A tryptophan on one strand of nuclear transport factor 2 from Rhizoctonia solani marks the site addressed here, with a glutamate in the loop beside it and nonpolar side chains nearby. The binder is an 87-residue miniprotein that meets this surface with two helices. All structures and binding changes below are a computer model's predictions, not measurements.

Target sequence: MASPTPAQITDQLATFYYASLSGDRSQLANIYKDGSTLSWEGAQFQGPPAILEKIKAFPEGVQFKVTTKDFQICGDKMLVLVTGQLITDPNAQPLHFSQSFVLAGDGVGGFYVANDIFRLNYG

Starting binder sequence: GRRERRRRIYFGFLKQFVETVEINLRRGENPLDNLRKIVYFARRAGTAEAYRYARRALRRLIRIARRYQPEYAREFRAALREIERER

Co-folded model of the target and the binder:
């Protein structure tokens, strides 16, 4: 019954997020709340429906591979930084991305994504 | 399958960046990084369909830029000329 460590939370988030993004993206609605925000390439979206609409606009068939993941505890929240690759074809040069998350407690022992920033780094 | 999956993915990103640039323009956000990505992904998709889409999108975006952020209209016209050379 031990609570997960920050490193375990980071691993769980990255695994769930990028598996969902590569597969059934609708599952990502569950990690956001009404006050959650996404900055996608500098454009702002708020709340699960708007965030999901943008996430679902990623082209079908893109695979996401995590390269690095880092965390820092920031008061009662946790900052997570992920860097990784978008793979369009195994034989092609991948695209690169960075994504940050701010995780906040959900009041019942879990967490949700309060803030989310996504950038393609080498477009 | 035997489809050009990579080209379809790049075309998908092209569409997504067109939408994002329009949002940048209407909200007073700097559109230039995302404008360059329209050109980049049109070239990466590389099909006649992608170039036709990009030309139509850029013509529309020039009108939006003139209305909301006219200081960037010349960059949009330059991007359109780049795409037109790919015909």
């Amino acid at each position: 019954m031990a609570s997960p460590t920050p490193a375990q939370i980071t691993d769980q988030l990255a695994t769930f997020y990028y598996a969902s993004l590569s597969g059934d993206r609708s599952q990502l609605a569950n990690i956001y709340k009404d006050g959650s925000t996404l900055s996608w390439e500098g454009a702002q979206f708020q709340g699960p429906p708007a965030i999901l609409e943008k996430i679902k606009a990623f082209p079908e068939g893109v695979q996401f591979k995590v390269t690095t993941k880092d965390f820092q505890i920031c008061g009662d929240k946790m900052l997570v930084l992920v860097t990784g690759q978008l793979i369009t074809d195994p034989n092609a040069q991948p695209l690169h991305f960075s994504q940050s998350f701010v995780l906040a407690g959900d009041g019942v022992g879990g967490f949700y994504v309060a803030n989310d920033i996504f950038r393609l780094n080498y477009g | 399958g035997r489809r050009e999956r990579r080209r379809r993915i790049y075309f998908g990103f092209l569409k997504q960046f067109v939408e994002t640039v329009e949002i940048n323009l209407r909200r007073g956000e700097n559109p230039l990084d995302n404008l360059r990505k329209i050109v980049y992904f049109a070239r990466r998709a590389g099909t006649a369909e992608a170039y036709r889409y990009a030309r139509r999108a850029l013509r529309r975006l020039i009108r939006i830029a003139r209305r909301y952020q006219p200081e960037y209209a010349r960059e949009f016209r330059a991007a359109l000329r780049e795409i037109e050379r790919e015909r």

The binder's first helix runs past that tryptophan, Trp40, and the target's Phe58 and Pro59. Its second helix lies against the target's Glu41, Leu95 and Leu120. Each step makes substitutions in the current lead, which at first is the starting binder.

Step 1 is R5G+Y40F. Binder Arg5, on the first helix, grazes target Gly61 and Thr88, while Tyr40, on the second, rests on target Leu95. The predicted outcome is no real change in binding, and the lead stays. Gly5 has no steady contact, and Phe40 lies against target Leu95 and Tyr122, suggesting that the tyrosine hydroxyl is dispensable.

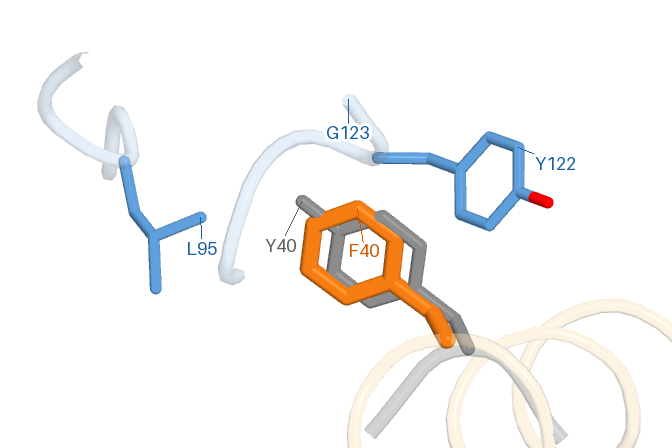
Y40F near target Leu95, Tyr122 and Gly123, with the old side chain in gray, the new one in orange and target residues in blue. Dashes in these pictures mark polar contacts in a single prediction; a bond that most other predictions lack is treated as absent in the text.

Step 2 is F13L+Y40W. Binder Phe13, on the first helix, sits among target Phe58, Pro59, Val62, Leu86 and Leu120, and Tyr40 touches target Leu95. Incorporating the pair is not expected to alter affinity. Leu13 keeps only Pro59, whereas Trp40 of the binder extends to target Tyr122 and Gly123. A loss on one helix may offset a gain on the other.

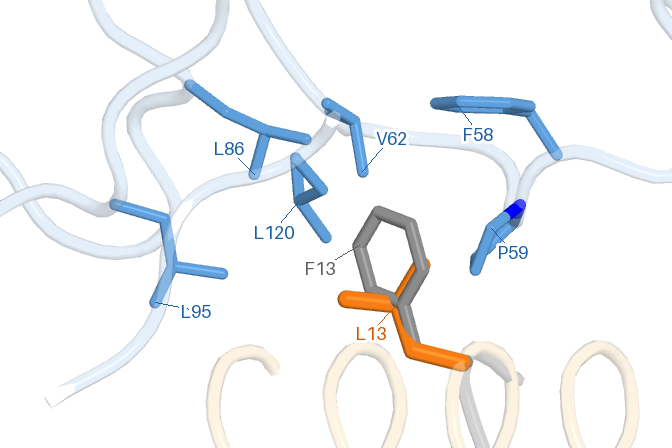
F13L among target Phe58, Pro59, Val62, Leu86 and Leu120.

Step 3 is I23T+D33N. Binder Ile23, on the first helix, leans on target Phe45, and Asp33, on the second, brushes target Arg119. The pair seems inconsequential for modelled binding. Thr23 leaves Phe45, while Asn33 hydrogen-bonds to Arg119 and, through its backbone, to target Tyr122. Polar contacts may be making up for lost packing.

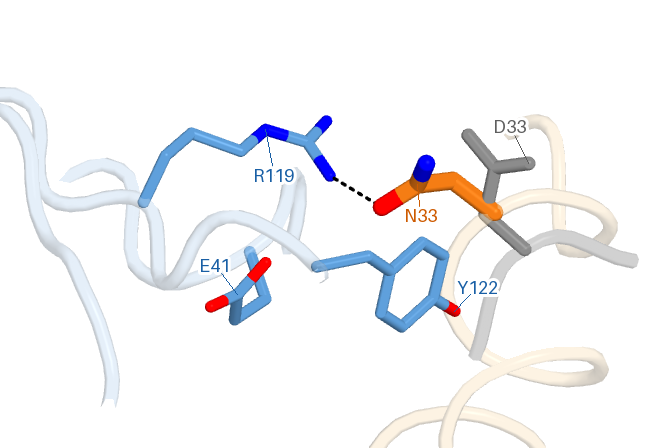
D33N beside target Glu41, Arg119 and Tyr122.

Step 4 is F13L+E19D. Binder Phe13 occupies its nonpolar patch, and Glu19, further along the helix, only just reaches target Lys54. The computed outcome is essentially unchanged binding. Leu13 retains target Phe58 and Pro59, and the shorter Asp19 makes no steady contact. Leucine again appears tolerated, perhaps because it still covers part of the patch.

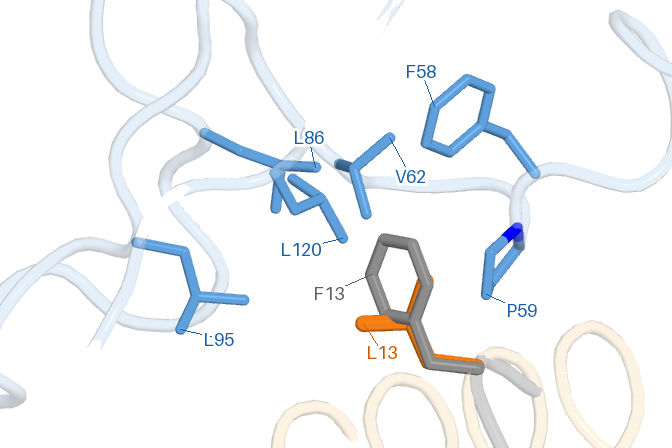
F13L with target Phe58, Pro59, Leu95 and Leu120.

Step 5 is F17P+K37I. Binder Phe17, on the first helix, lies against target Trp40, Glu41 and Leu120. Binder Lys37, on the second, forms a salt bridge with Glu41 and a hydrogen bond to the Leu120 backbone, despite the like charge of nearby target Arg119. Incorporating both is predicted to reduce affinity, so they are dropped. The model cannot place this binder with confidence. Proline tends to disrupt helices and isoleucine cannot make lysine's polar bonds, so either could be responsible.

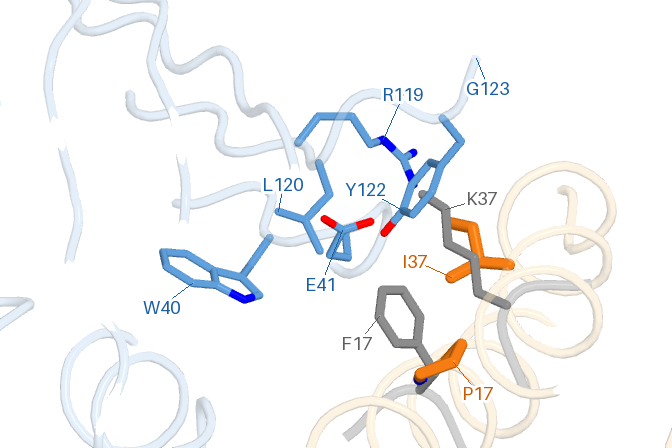
K37I and F17P near target Trp40, Glu41, Arg119 and Leu120.

Step 6 is F17M+E19D. Binder Phe17 touches target Trp40, Glu41 and Leu120, and Glu19 skims target Lys54. In the model, the pair seems to make little difference to binding. Met17 keeps Trp40 and Glu41 but releases Leu120, and Asp19 again has no steady partner. Position 17 apparently does not need an aromatic ring.

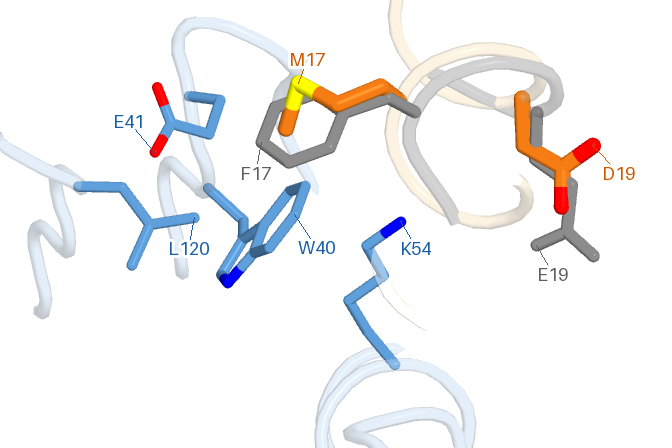
F17M and E19D near target Trp40, Glu41, Lys54 and Leu120.

Step 7 is I9T+E19F. Binder Ile9, on the first helix, nestles against target Pro59 and Thr88, and Glu19 lies at the edge of target Lys54. The predicted outcome is a loss of binding, and the lead stays. No reliable bound arrangement emerges, so contacts cannot explain the result. Threonine offers less nonpolar surface, and phenylalanine puts a bulky, uncharged ring near a lysine; either might contribute.

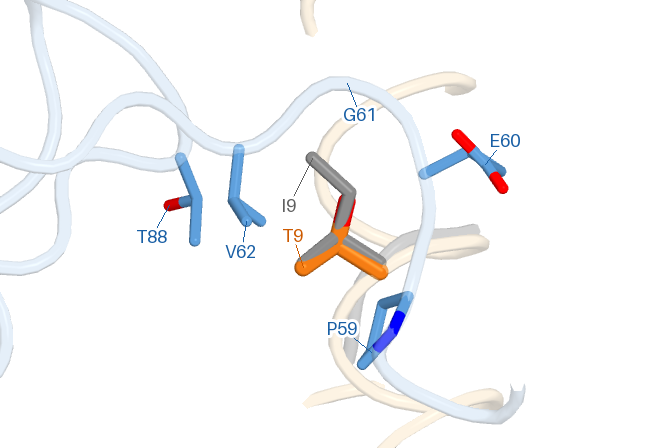
I9T near target Pro59, Gly61, Val62 and Thr88.

Step 8 is F13Y+Q16G. Binder Phe13 sits in its nonpolar patch, and Gln16, a helical turn away, contacts target Trp40, Lys54 and Ala57. Incorporating these should leave predicted affinity about the same. Tyr13 keeps target Phe58, Pro59 and Leu120, while Gly16 hardly meets Lys54. Glutamine may therefore contribute little despite its contacts.

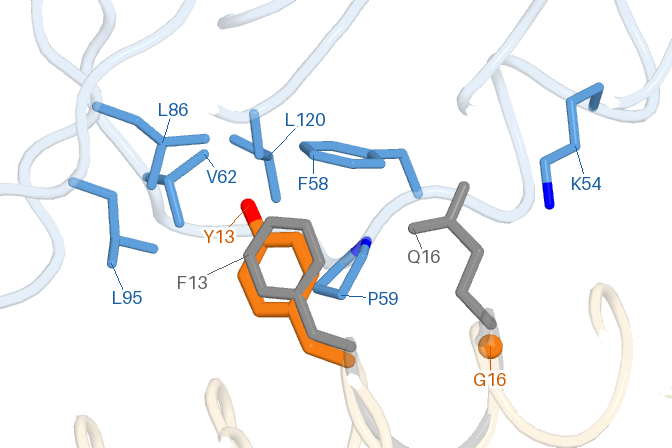
F13Y and Q16G near target Lys54, Phe58, Pro59 and Leu120.

Step 9 is R2A+Q16M. Binder Arg2, at the start of the first helix, has no steady contact, and Gln16 lies against target Trp40, Lys54 and Ala57. The pair seems favorable to predicted binding and becomes the current lead. Ala2 touches target Asp89, and Met16 settles against target Trp40, Ala57 and Phe58. A flexible nonpolar chain plausibly suits these aromatic neighbors better than an amide, though neither substitution is tested alone.

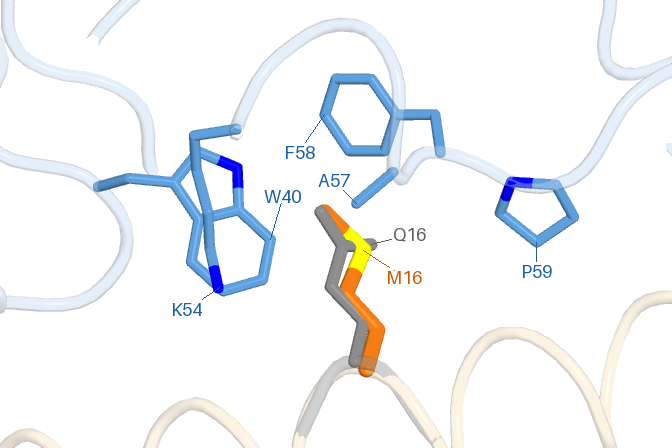
Q16M among target Trp40, Lys54, Ala57 and Phe58.

Step 10 is A2V+R36K. Binder Ala2 touches target Asp89, and Arg36, on the second helix, has no steady partner. The modelled outcome is no real change in binding, so neither is kept. Val2 holds the same contact and Lys36 just grazes target Tyr122, as might be expected of peripheral positions.

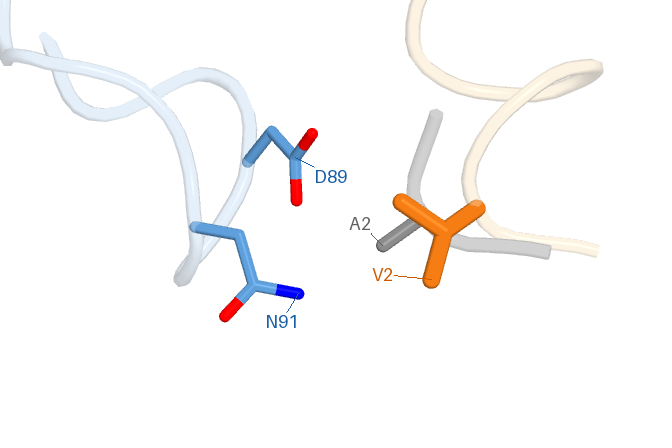
A2V beside target Asp89 and Asn91.

Step 11 is F17L+N24L. In the current lead, binder Phe17 contacts target Glu41 and Leu120, and Asn24, late in the first helix, brushes target Gly42 and Ala43. Incorporating the pair is predicted to boost affinity greatly, and it becomes the new lead. Leu17 lies against target Trp40 and Glu41, while Leu24 only skims the loop. Elsewhere, binder Glu19 gains a salt bridge and Met16 a backbone hydrogen bond, both with target Lys54, and binder Thr20 meets Ala43. The helix may seat better overall, but the credit cannot be divided between the leucines.

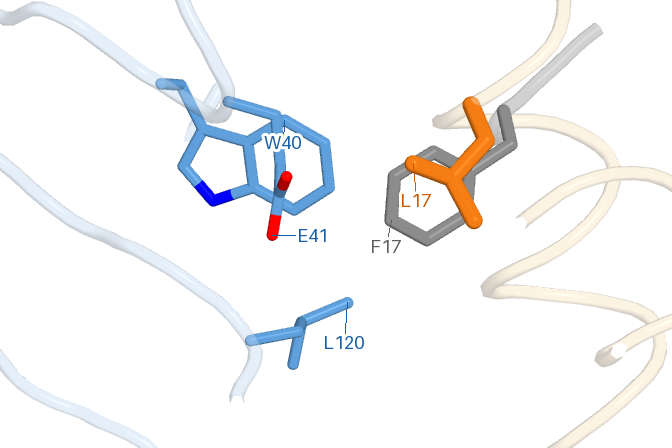
F17L beside target Trp40, Glu41 and Leu120.

Step 12 is R6K+F13Y. Binder Arg6, on the first helix, touches target Thr88 and Ala92 and forms a salt bridge with Asp89. Binder Phe13 contacts target Phe58, Pro59, Leu95 and Leu120. The pair seems unfavorable to computed binding and is discarded. Lys6 scarcely reaches its neighbors, and Tyr13 hydrogen-bonds to target Glu41, while binder Leu17 loses target Trp40 and Met16 loses Lys54. Tyrosine was tolerated in step 8, so any harm from it probably depends on the surrounding residues.

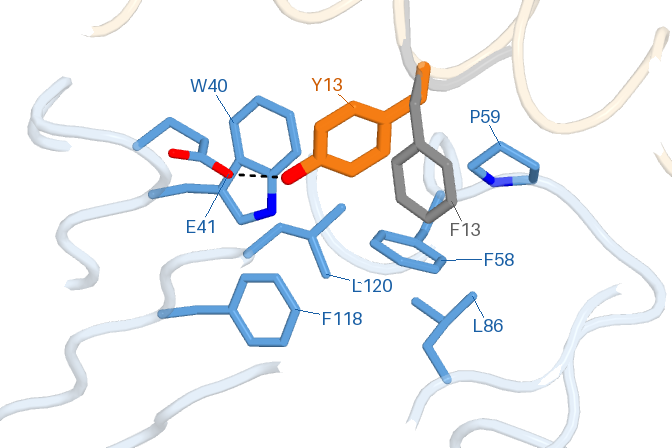
F13Y among target Trp40, Glu41, Phe58, Pro59 and Leu120.

Step 13 is K37E+F41Y. Binder Lys37 pairs with target Glu41, bonds to the Leu120 backbone and touches Tyr122. Binder Phe41, a turn further on, covers target Leu95 and Leu120. The predicted outcome is a large loss of binding, and the lead stays. Tyr41 keeps the same contacts, but Glu37 loses both polar bonds and brings a negative charge close to Glu41. Charge reversal is the likelier cause.

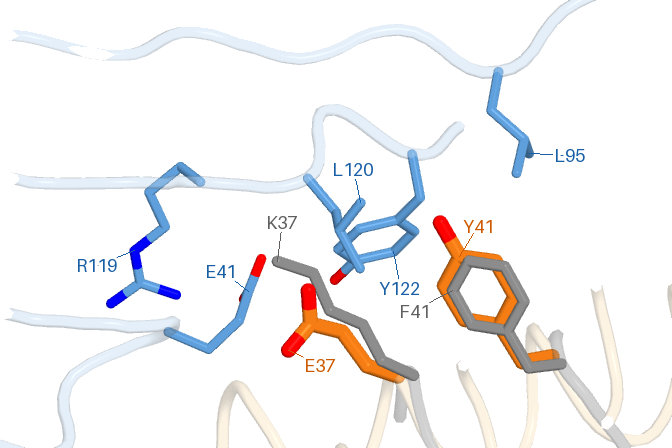
K37E and F41Y near target Glu41, Leu95, Arg119 and Leu120.

Step 14 is M16V+K37W. Binder Met16 spans target Trp40, Lys54, Ala57 and Phe58, and Lys37 bonds to target Glu41 and Leu120. Incorporating these is expected to reduce affinity sharply, so both are dropped. Val16 keeps only Trp40 and Ala57. Trp37 spreads over target Leu95, Leu120, Asn121 and Tyr122 without the lysine's bonds. Added packing evidently fails to cover the losses at the two positions.

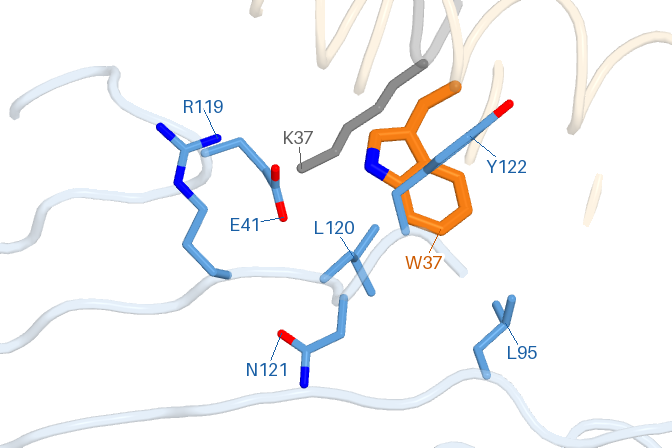
K37W near target Glu41, Leu95, Leu120, Asn121 and Tyr122.

Step 15 is I23T+L24Y. Binder Ile23 rests on target Ala43 and Phe45, and Leu24 skims the loop from target Glu41 to Ala43. The pair seems strongly unfavorable to modelled binding and is not kept. Thr23 loses steady contact, while Tyr24 presses on target Gly42 and hydrogen-bonds to the backbone of Glu41 and Gly42. Since I23T was tolerated in step 3, the bulky tyrosine may be unseating the helix, although the lead has changed since then.

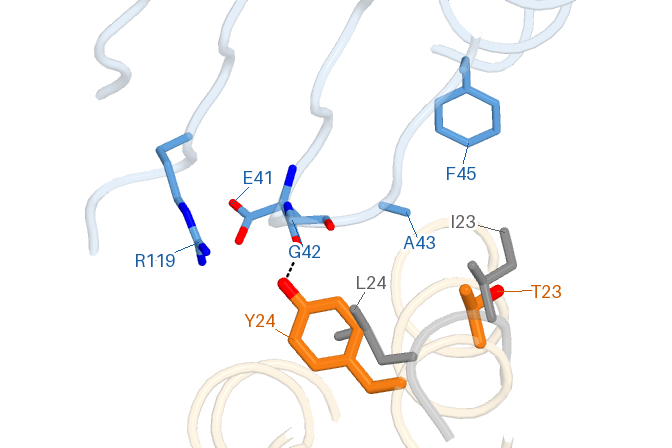
L24Y and I23T near target Glu41, Gly42, Ala43 and Phe45.

Step 16 is Y10D+L17N. Binder Tyr10, on the first helix, lies on target Leu95, and Leu17 on target Trp40 and Glu41. The computed outcome is a large loss of binding, leaving the lead in place. Asp10 and Asn17 make only glancing contacts, with Leu95 and Glu41 respectively. Small polar groups probably cannot replace the nonpolar surface removed.

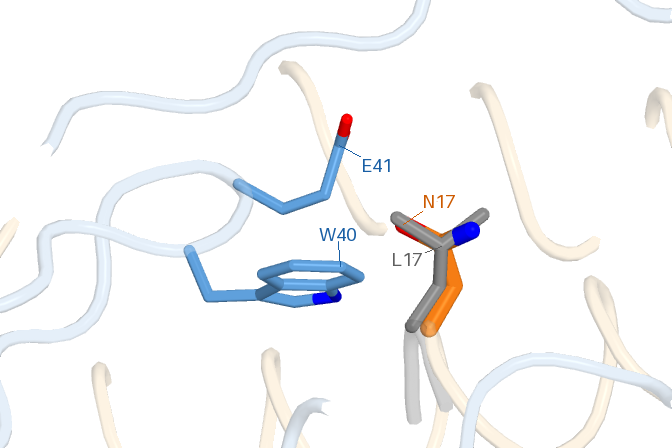
L17N beside target Trp40 and Glu41.

Step 17 is R6E+I9M. Binder Arg6 touches target Thr88 and Ala92 and pairs with Asp89, and Ile9 contacts target Pro59, Val62 and Thr88. Incorporating the pair is predicted to boost affinity, and it becomes the lead. Glu6 gives up the salt bridge, while Met9 keeps Val62 and Thr88 and trades Pro59 for target Leu95. Methionine's longer reach may explain the gain, and the salt bridge appears dispensable.

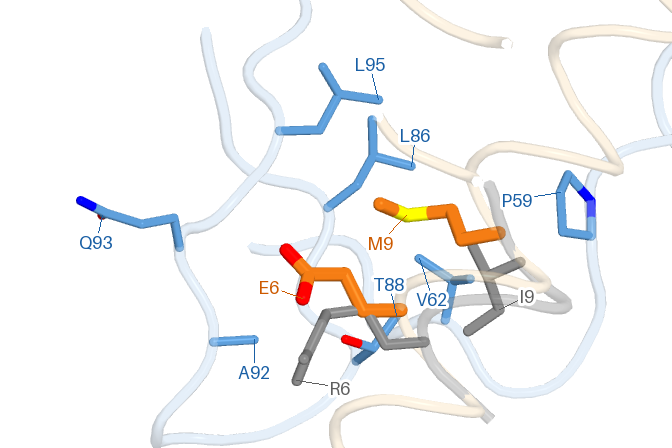
I9M and R6E near target Val62, Thr88, Ala92 and Leu95.

The best design overall carries R2A+R6E+I9M+Q16M+F17L+N24L, all on the first helix. It is predicted to bind far better than the start, with a confidently modelled interface.

Final binder sequence: GARERERRMYFGFLKMLVETVEILLRRGENPLDNLRKIVYFARRAGTAEAYRYARRALRRLIRIARRYQPEYAREFRAALREIERER

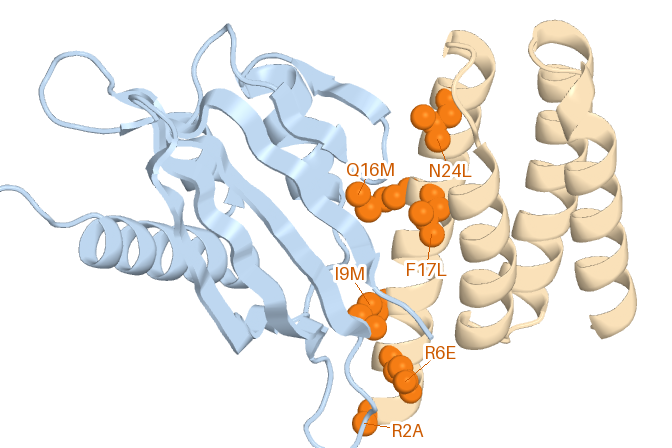
The final complex, with the target in pale blue, the binder in pale orange and side chains that differ from the start as orange spheres.

Against this target, the predictions favor a nonpolar face on the binder's first helix. Methionine at 16 and leucine at 17 meet target Trp40, methionine at 9 reaches target Val62 and Leu95, and phenylalanine at 13 covers the patch around target Phe58 and Pro59, though leucine was tolerated there early on. Tyrosine at 10, isoleucine at 23 and leucine at 24 complete that face, and glutamate at 19 pairs with target Lys54. On the second helix, the predictions favor lysine at 37 for target Glu41 and the Leu120 backbone, with phenylalanine at 41 over Leu95 and Leu120. Binder positions 2, 36 and 40 accept the similar side chains tried.

The predictions disfavor replacing binder Lys37, especially with an acid, as well as small polar residues at 9, 10 or 17, proline at 17 and a bulky ring at 24. Because every substitution comes paired with another, these preferences remain inferences.